# A minibinder for ribonuclease P protein component 2

The target was ribonuclease P protein component 2 from the DPANN group.

Target sequence: MLSSSLREKRHYLALELLSEASLSQDQARNALQSAVKDFLGSAEAGTAGMQIIELKPLKEKGGKKYGLFVMRGILSINRKKVLKTRAALSLISEIGGKKASCTVLGVSGTLRALREKFLK

Starting minibinder: MGKAYIDVKHILKEALRMLKGGDPQRVIKRLKRVLAEKRDEFRDEEQFERAFKIVERYLEKIDKEEDEEGKEDVFLELIVELGEELRRS

Backbone model:
């Protein structure tokens, strides 16, 4: 079986997305996917296999932090592309013409550890 | 998000687009010059000093890398660390 060499190991990124405006799930997903695709290029983005596992508004304070709309989520990606993906996400500056940013809260080889350490 | 945060982030985006065919050492040297030229646009002197030290550290680190993949990784690490510094309030 070549699954390990073709889709080696996955790492998971916990992220926090801040925006001046409220974001729909589709807006947030599209922004994350576009940022990674623009940075890596279509071919490399495809082989990186980015998957958005979840993406939710912050439960407390109506999804706001610092007076901004906040979403938290989890990305799955080929472990060899973690650094490039973090760089791509760090460059997000706008979503829908409004100021926005993305912070990677942590990285883990398992979802359980990721949730316990960075998303509790 | 301060004025320097926006300007440097746009410069980093431009630098990353050039990385595909460019030399990471040259891009970091350019970034160092741009930070110095925009010193007065930082939130305060402490933010400038931290950002400048980050860039200097990575310029030294990339000078020690002999292999192209290693140099690219150093540059990517710089982008992540500098981006995080500029987002601090």
């Amino acid at each position: 079986m070549l699954s390990s060499s073709l889709r080696e190991k996955r790492h998971y990124l916990a992220l926090e997305l801040l925006s001046e405006a409220s974001l729909s799930q589709d807006q947030a997903r599209n922004a994350l996917q576009s940022a990674v695709k623009d940075f890596l290029g279509s071919a490399e983005a495809g082989t990186a296999g980015m998957q958005i596992i979840e993406l939710k508004p912050l439960k407390e304070k109506g999804g706001k932090k610092y007076g901004l709309f906040v979403m938290r989520g989890i990305l799955s990606i080929n472990r060899k592309k973690v650094l490039k993906t973090r760089a791509a996400l760090s460059l997000i500056s706008e979503i829908g013409g409004k100021k926005a940013s993305c912070t990677v809260l942590g990285v883990s080889g398992t979802l359980r550890a990721l949730r316990e350490k960075f998303l509790k | 998000m301060g004025k320097a945060y926006i300007d440097v982030k746009h410069i980093l985006k431009e630098a990353l687009r050039m990385l595909k065919g460019g030399d990471p050492q040259r891009v970091i040297k350019r970034l160092k010059r741009v930070l110095a030229e925009k010193r007065d646009e930082f939130r305060d002197e402490e933010q400038f000093e931290r950002a400048f030290k980050i860039v200097e550290r990575y310029l030294e680190k990339i000078d020690k890398e002999e292999d192209e993949e290693g140099k690219e990784d150093v540059f990517l690490e710089l982008i992540v660390e500098l981006g995080e510094e500029l987002r601090r309030s």

Every structure and binding outcome here was predicted by computation rather than measured.

## Helices 1 and 4 against the target

Once p.Asp73Tyr and p.Ile79Ser were introduced, the binder was predicted to bind far more loosely. In its fourth helix, Asp73 had rested on target Leu83, and Ile79 on target Ala87 and Leu91. The variant could not be placed reliably, perhaps because serine left a nonpolar patch uncovered.

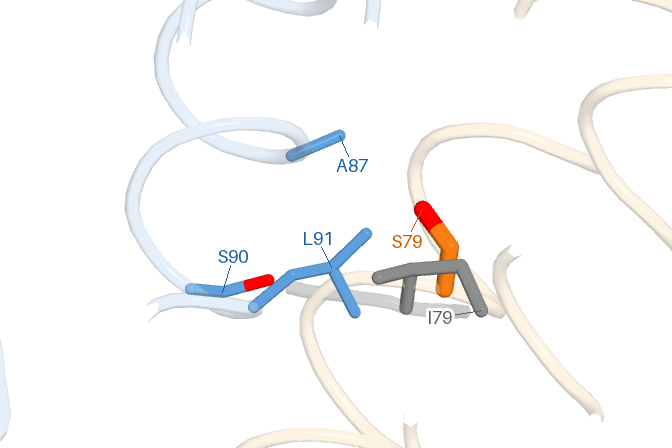
Position 79 in p.Ile79Ser near target Ala87, Ser90 and Leu91, with the old side chain gray, the new one orange and target residues blue. Here and below, any dashes link polar atoms that lie close in one sampled model; the text counts only contacts that most of the models share.

Here was the call for p.Lys9Leu, p.Lys13Leu, p.Asp73Gly and p.Val80Ser: predicted binding was sharply down, with no dependable binding arrangement. Both helix 1 lysines had hydrogen-bonded to the backbone within target Ser90 to Ile92, which leucine side chains cannot do. Binder Val80 had also covered target Arg86 and Ala87.

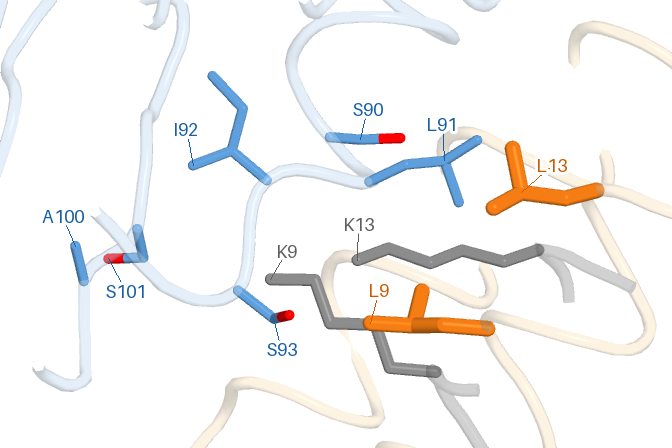
Mutations p.Lys9Leu and p.Lys13Leu beside target Ser90 to Ser93.

For p.Glu72Met with p.Ile79Val, the computed verdict was neutral. Methionine gave up the salt bridge to target Lys84, while valine kept contact with target Ala87 and Leu91. The bridge looked dispensable, but the starting design remained our reference.

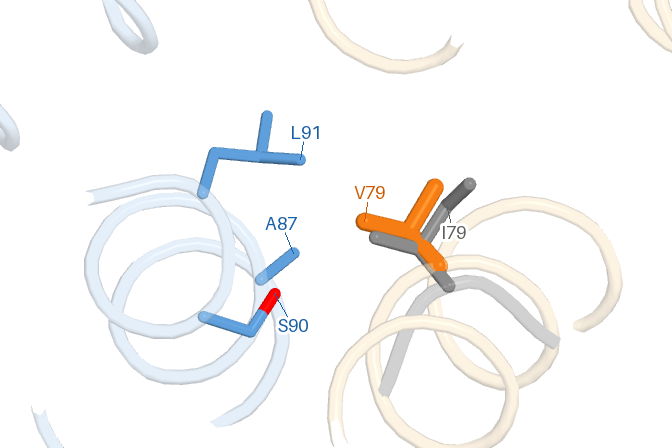
Mutation p.Ile79Val near target Ala87 and Leu91.

Carrying p.Leu76Phe and p.Glu84Gln, the binder was impaired in predicted binding. Phenylalanine met target Phe39, Leu83 and Lys84, as leucine had, while uncharged glutamine lost the salt bridge to target Arg86. We could not separate their effects.

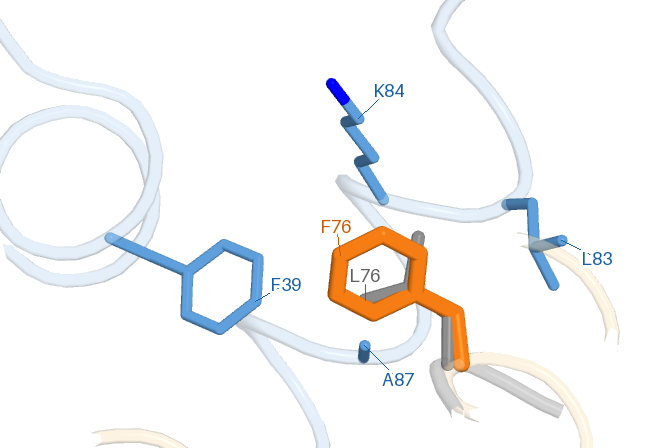
Mutation p.Leu76Phe among target Phe39, Leu83 and Lys84.

For the p.Lys9Arg and p.Glu85Ser variant, predicted affinity improved, making it the best design so far. Arginine kept the hydrogen bond to target Ile92's backbone, dropped the one to Ser90 and added packing on Leu91. Binder position 85 made no lasting contact either way, so arginine's broader tip was the likelier contributor.

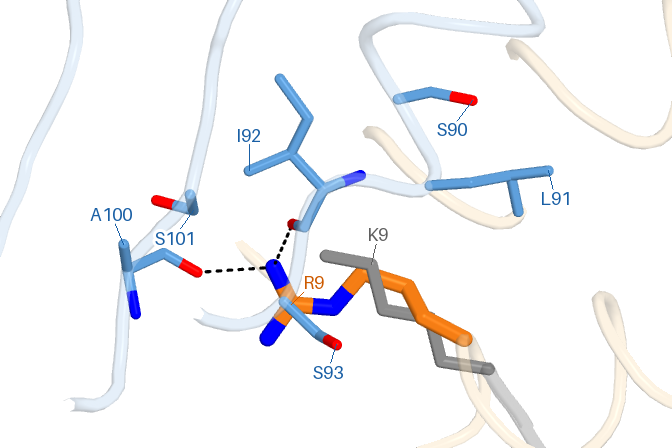
Mutation p.Lys9Arg beside target Ser90 to Ser93.

With p.Arg9Phe, p.Lys13Ile, p.Leu76Met and p.Arg87Ile in place, the binder was expected to hold more loosely. Positions 9, 13 and 76 still packed against the target, but the binder shifted. Hydrogen bonds to target Leu91, Ile92, Ser93, Cys102 and Thr103 vanished, and nonpolar contact apparently could not replace them.

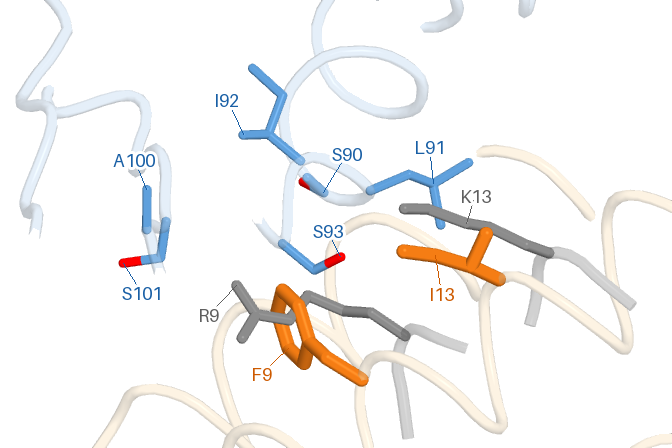
Mutations p.Arg9Phe and p.Lys13Ile along target Leu91 to Ser93.

## The binder's tail and the helical face

The call for p.Leu12Thr, p.Ala15Val, p.Asp44Ser and p.Arg88Leu was that predicted binding was up, and all were carried forward. In the binder's tail, Arg88 had found no stable partner, whereas leucine settled against target Leu18, Leu68, Lys99 and Ala100. Binder Thr12 kept contact with target Leu91, and positions 15 and 44 stayed uninvolved. The new hydrophobic patch plausibly explained the gain, though it was not tested alone.

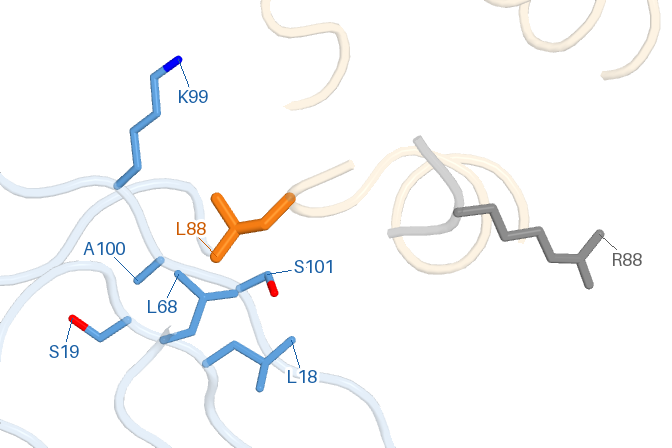
Mutation p.Arg88Leu near target Leu18, Leu68, Lys99 and Ala100, with the old binder overlaid on the new pose.

On p.Glu72Pro with p.Glu77Gly, the modelled verdict was destabilizing for binding. The binder lost a glancing contact with target Lys84 and packing on target Leu83. Proline and glycine can also weaken helices, which may have unsettled helix 4.

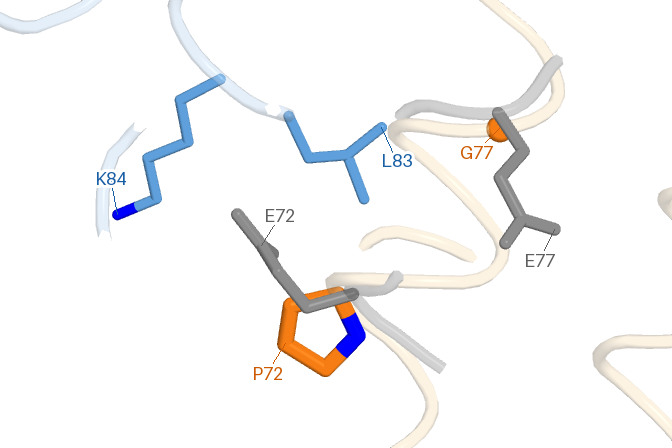
Mutations p.Glu77Gly and p.Glu72Pro near target Leu83 and Lys84.

Carrying p.Lys13His, p.Leu76Glu, p.Glu77Ile and p.Gly83Ser, the binder fell far below the best design so far in predicted binding. Glu76 gained a salt bridge to target Lys84, but put a charge beside target Phe39 and Leu83. Binder Ile77 still touched target Leu83, and binder Ser83 packed against target Ser90. Meanwhile the binder moved, His13 disengaged, and Arg9 lost its hold on target Leu91 and Ile92.

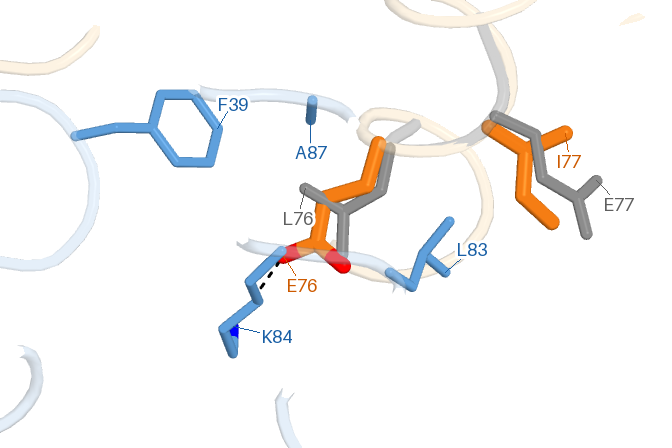
Mutations p.Leu76Glu and p.Glu77Ile near target Phe39, Leu83 and Lys84.

## Around the target's Leu91 to Ser93

For the p.Arg9Ala and p.Lys13Phe variant, computed affinity declined steeply. Alanine lost arginine's hydrogen bonds to the backbone of target Ile92 and Ala100. Phenylalanine lay against target Ser90 and Leu91 without lysine's hydrogen bonds, and the binder shifted, presumably for lack of these polar anchors.

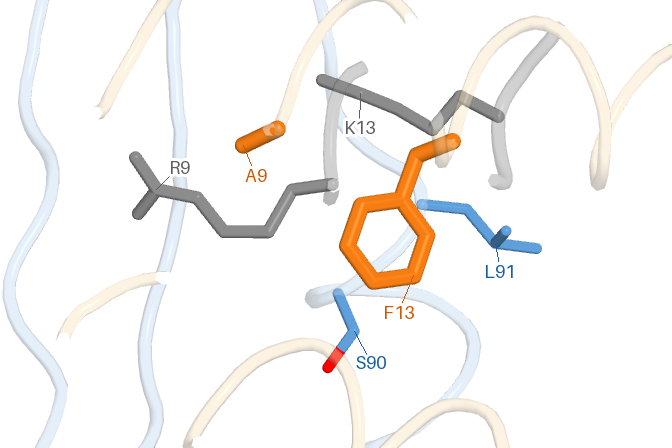
Mutations p.Arg9Ala and p.Lys13Phe near target Ser90 and Leu91, with the old binder superimposed on the new pose.

Once p.Arg9Leu, p.Thr12Leu, p.Arg87Ile and p.Leu88Ser were made, the binder was predicted to bind much more loosely. It moved, with Leu9 only grazing target Ser101 and Leu12 leaving target Leu91. Binder Ile87 touched target Thr103 without the former hydrogen bond, and Ser88 abandoned the hydrophobic patch. Both helix 1 and the tail had lost their footholds.

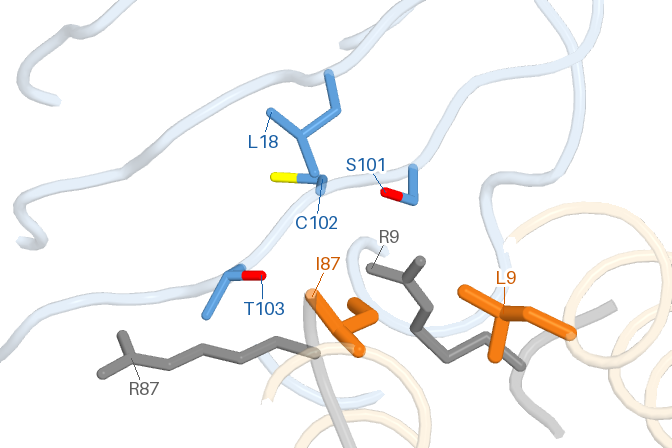
Mutations p.Arg9Leu and p.Arg87Ile near target Leu18 and Ser101 to Thr103, with the old binder overlaid on the new pose.

Here was the call for p.His10Asp and p.Val80Ile: predicted binding was up, giving a new best design so far. Aspartate hydrogen-bonded to target Ser93, where histidine had made no regular contact. Isoleucine kept valine's partners, target Arg86 and Ala87, perhaps filling the space better. The gain came even though binder Glu84 lost its salt bridge to target Arg86.

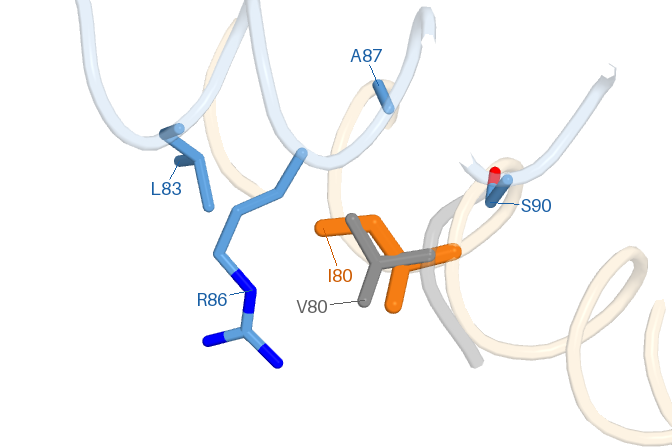
Mutation p.Val80Ile near target Arg86 and Ala87.

## Helix 3 and the contact helices

For p.Glu49Gln with p.Lys53Arg, the predicted verdict was neutral, and neither was kept. Both sat in binder helix 3, without lasting target contact before or after.

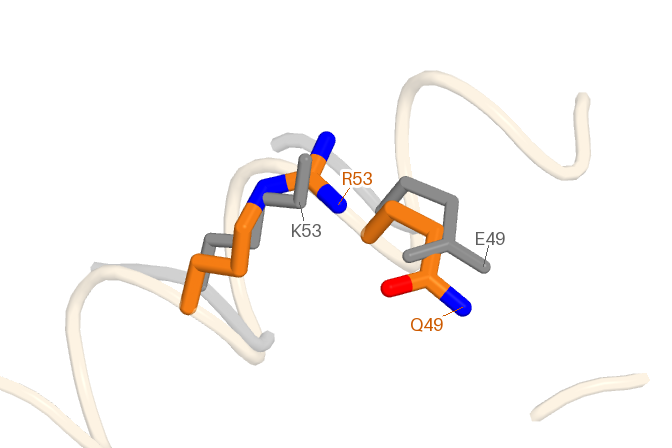
Mutations p.Glu49Gln and p.Lys53Arg, with no target residue near enough to draw.

Carrying p.Leu76Tyr and p.Glu84Ser, the binder was essentially unchanged in predicted binding, so neither was adopted. Tyrosine kept leucine's packing and added a hydrogen bond to target Lys84, while binder Ile79 lost its backbone bond to target Ser90. Serine gave up only a faint contact with target Arg86. An aromatic ring could evidently fit at position 76.

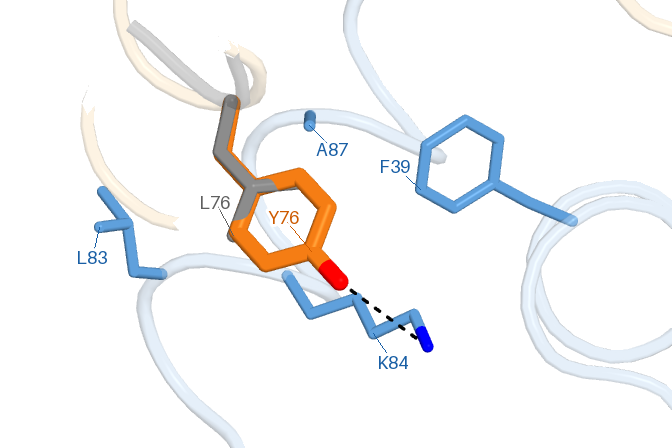
Mutation p.Leu76Tyr among target Phe39, Leu83, Lys84 and Ala87.

For the p.Asp10Asn, p.Thr12Phe, p.Lys13Glu and p.Asp73Ser variant, expected affinity dropped sharply. Phe12 still met target Leu91, but Ser73 only brushed target Leu83. Binder positions 10 and 13 lost their hydrogen bonds, and Arg9 let go of target Ile92. Glutamate cannot donate to a backbone carbonyl, which may have contributed.

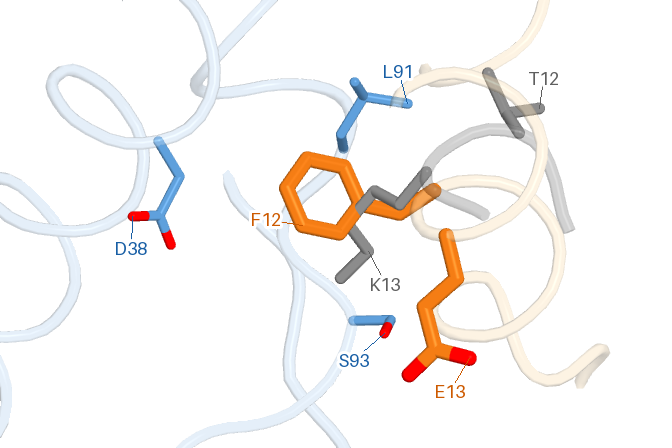
Mutations p.Thr12Phe and p.Lys13Glu near target Asp38, Leu91 and Ser93.

With p.Ile79Arg and p.Ile80Ala installed, the binder was predicted to hold far more loosely, and no trustworthy placement emerged. The isoleucines had covered target Arg86, Ala87 and Leu91. Putting a charge there while shrinking its neighbour probably disrupted the hydrophobic centre.

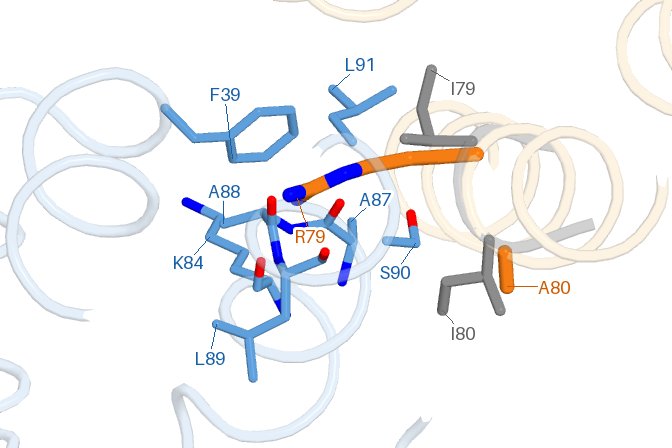
Mutations p.Ile80Ala and p.Ile79Arg near target Phe39, Ala87 and Leu91, with the variant overlaid on the earlier design's pose.

The call for p.Arg9Lys and p.Leu88Arg was that modelled binding was down. Both restored starting residues, and neither kept a stable contact. The binder shifted, losing its hold on target Ile92 and its tail's grip on the Leu18 patch. Positive charge at position 9 was apparently not enough.

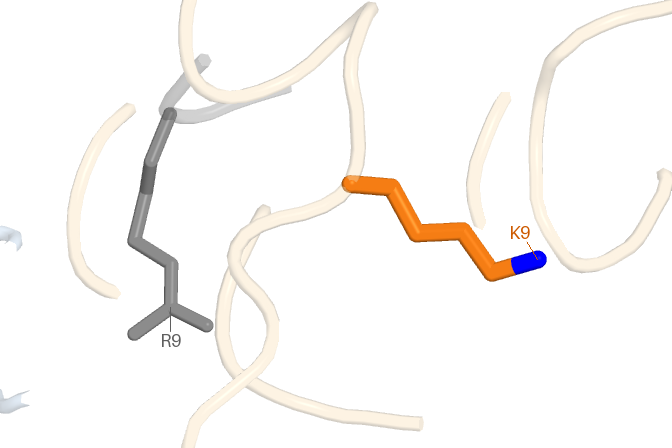
Mutation p.Arg9Lys, with the old binder overlaid on the new pose and no target residue near enough to draw.

On p.Lys13Asn with p.Ile79Phe, the computed verdict was neutral, and the best design so far stood. Asparagine lost the bond to target Ser93 but kept the one to target Leu91's backbone, suggesting that a suitable donor mattered more than charge. Phenylalanine retained target Ala87 and Leu91 and reached Phe39.

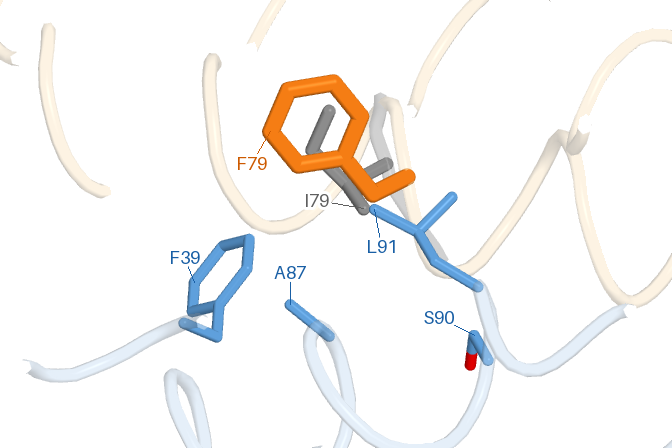
Mutation p.Ile79Phe among target Phe39, Ala87 and Leu91.

## The whole interface

The overall best was the variant that added p.His10Asp and p.Val80Ile to the retained p.Lys9Arg, p.Glu85Ser, p.Leu12Thr, p.Ala15Val, p.Asp44Ser and p.Arg88Leu. It was predicted to bind far better than the starting design, with a confidently modelled interface.

Final sequence: MGKAYIDVRDITKEVLRMLKGGDPQRVIKRLKRVLAEKRDEFRSEEQFERAFKIVERYLEKIDKEEDEEGKEDVFLELIIELGESLRLS

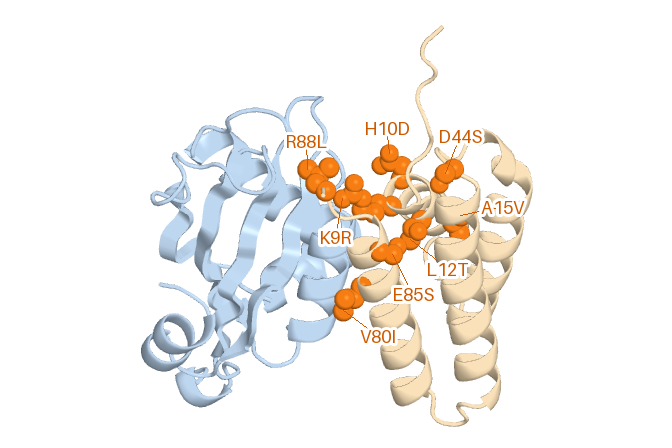
The final complex, with the target pale blue, the binder pale orange and side chains that differ from the start as orange spheres.

So what did this target want? Since mutations always came in groups, each preference was an inference. Along target Leu91 to Ser93, the predictions favored hydrogen bonding from binder helix 1: arginine at 9, aspartate at 10, and lysine or asparagine at 13.

Over target Phe39, Leu83, Ala87 and Leu91, they favored hydrophobic cover from binder helix 4: leucine or tyrosine at 76, isoleucine, valine or phenylalanine at 79, and isoleucine at 80. Leucine at binder position 88 suited the patch around target Leu18 and Leu68, while the salt bridges at the rim seemed expendable.

The predictions argued against nonpolar residues at binder positions 9 and 13, charged or small polar residues at 76, 79, 80 and 88, and helix breakers at 72 and 77.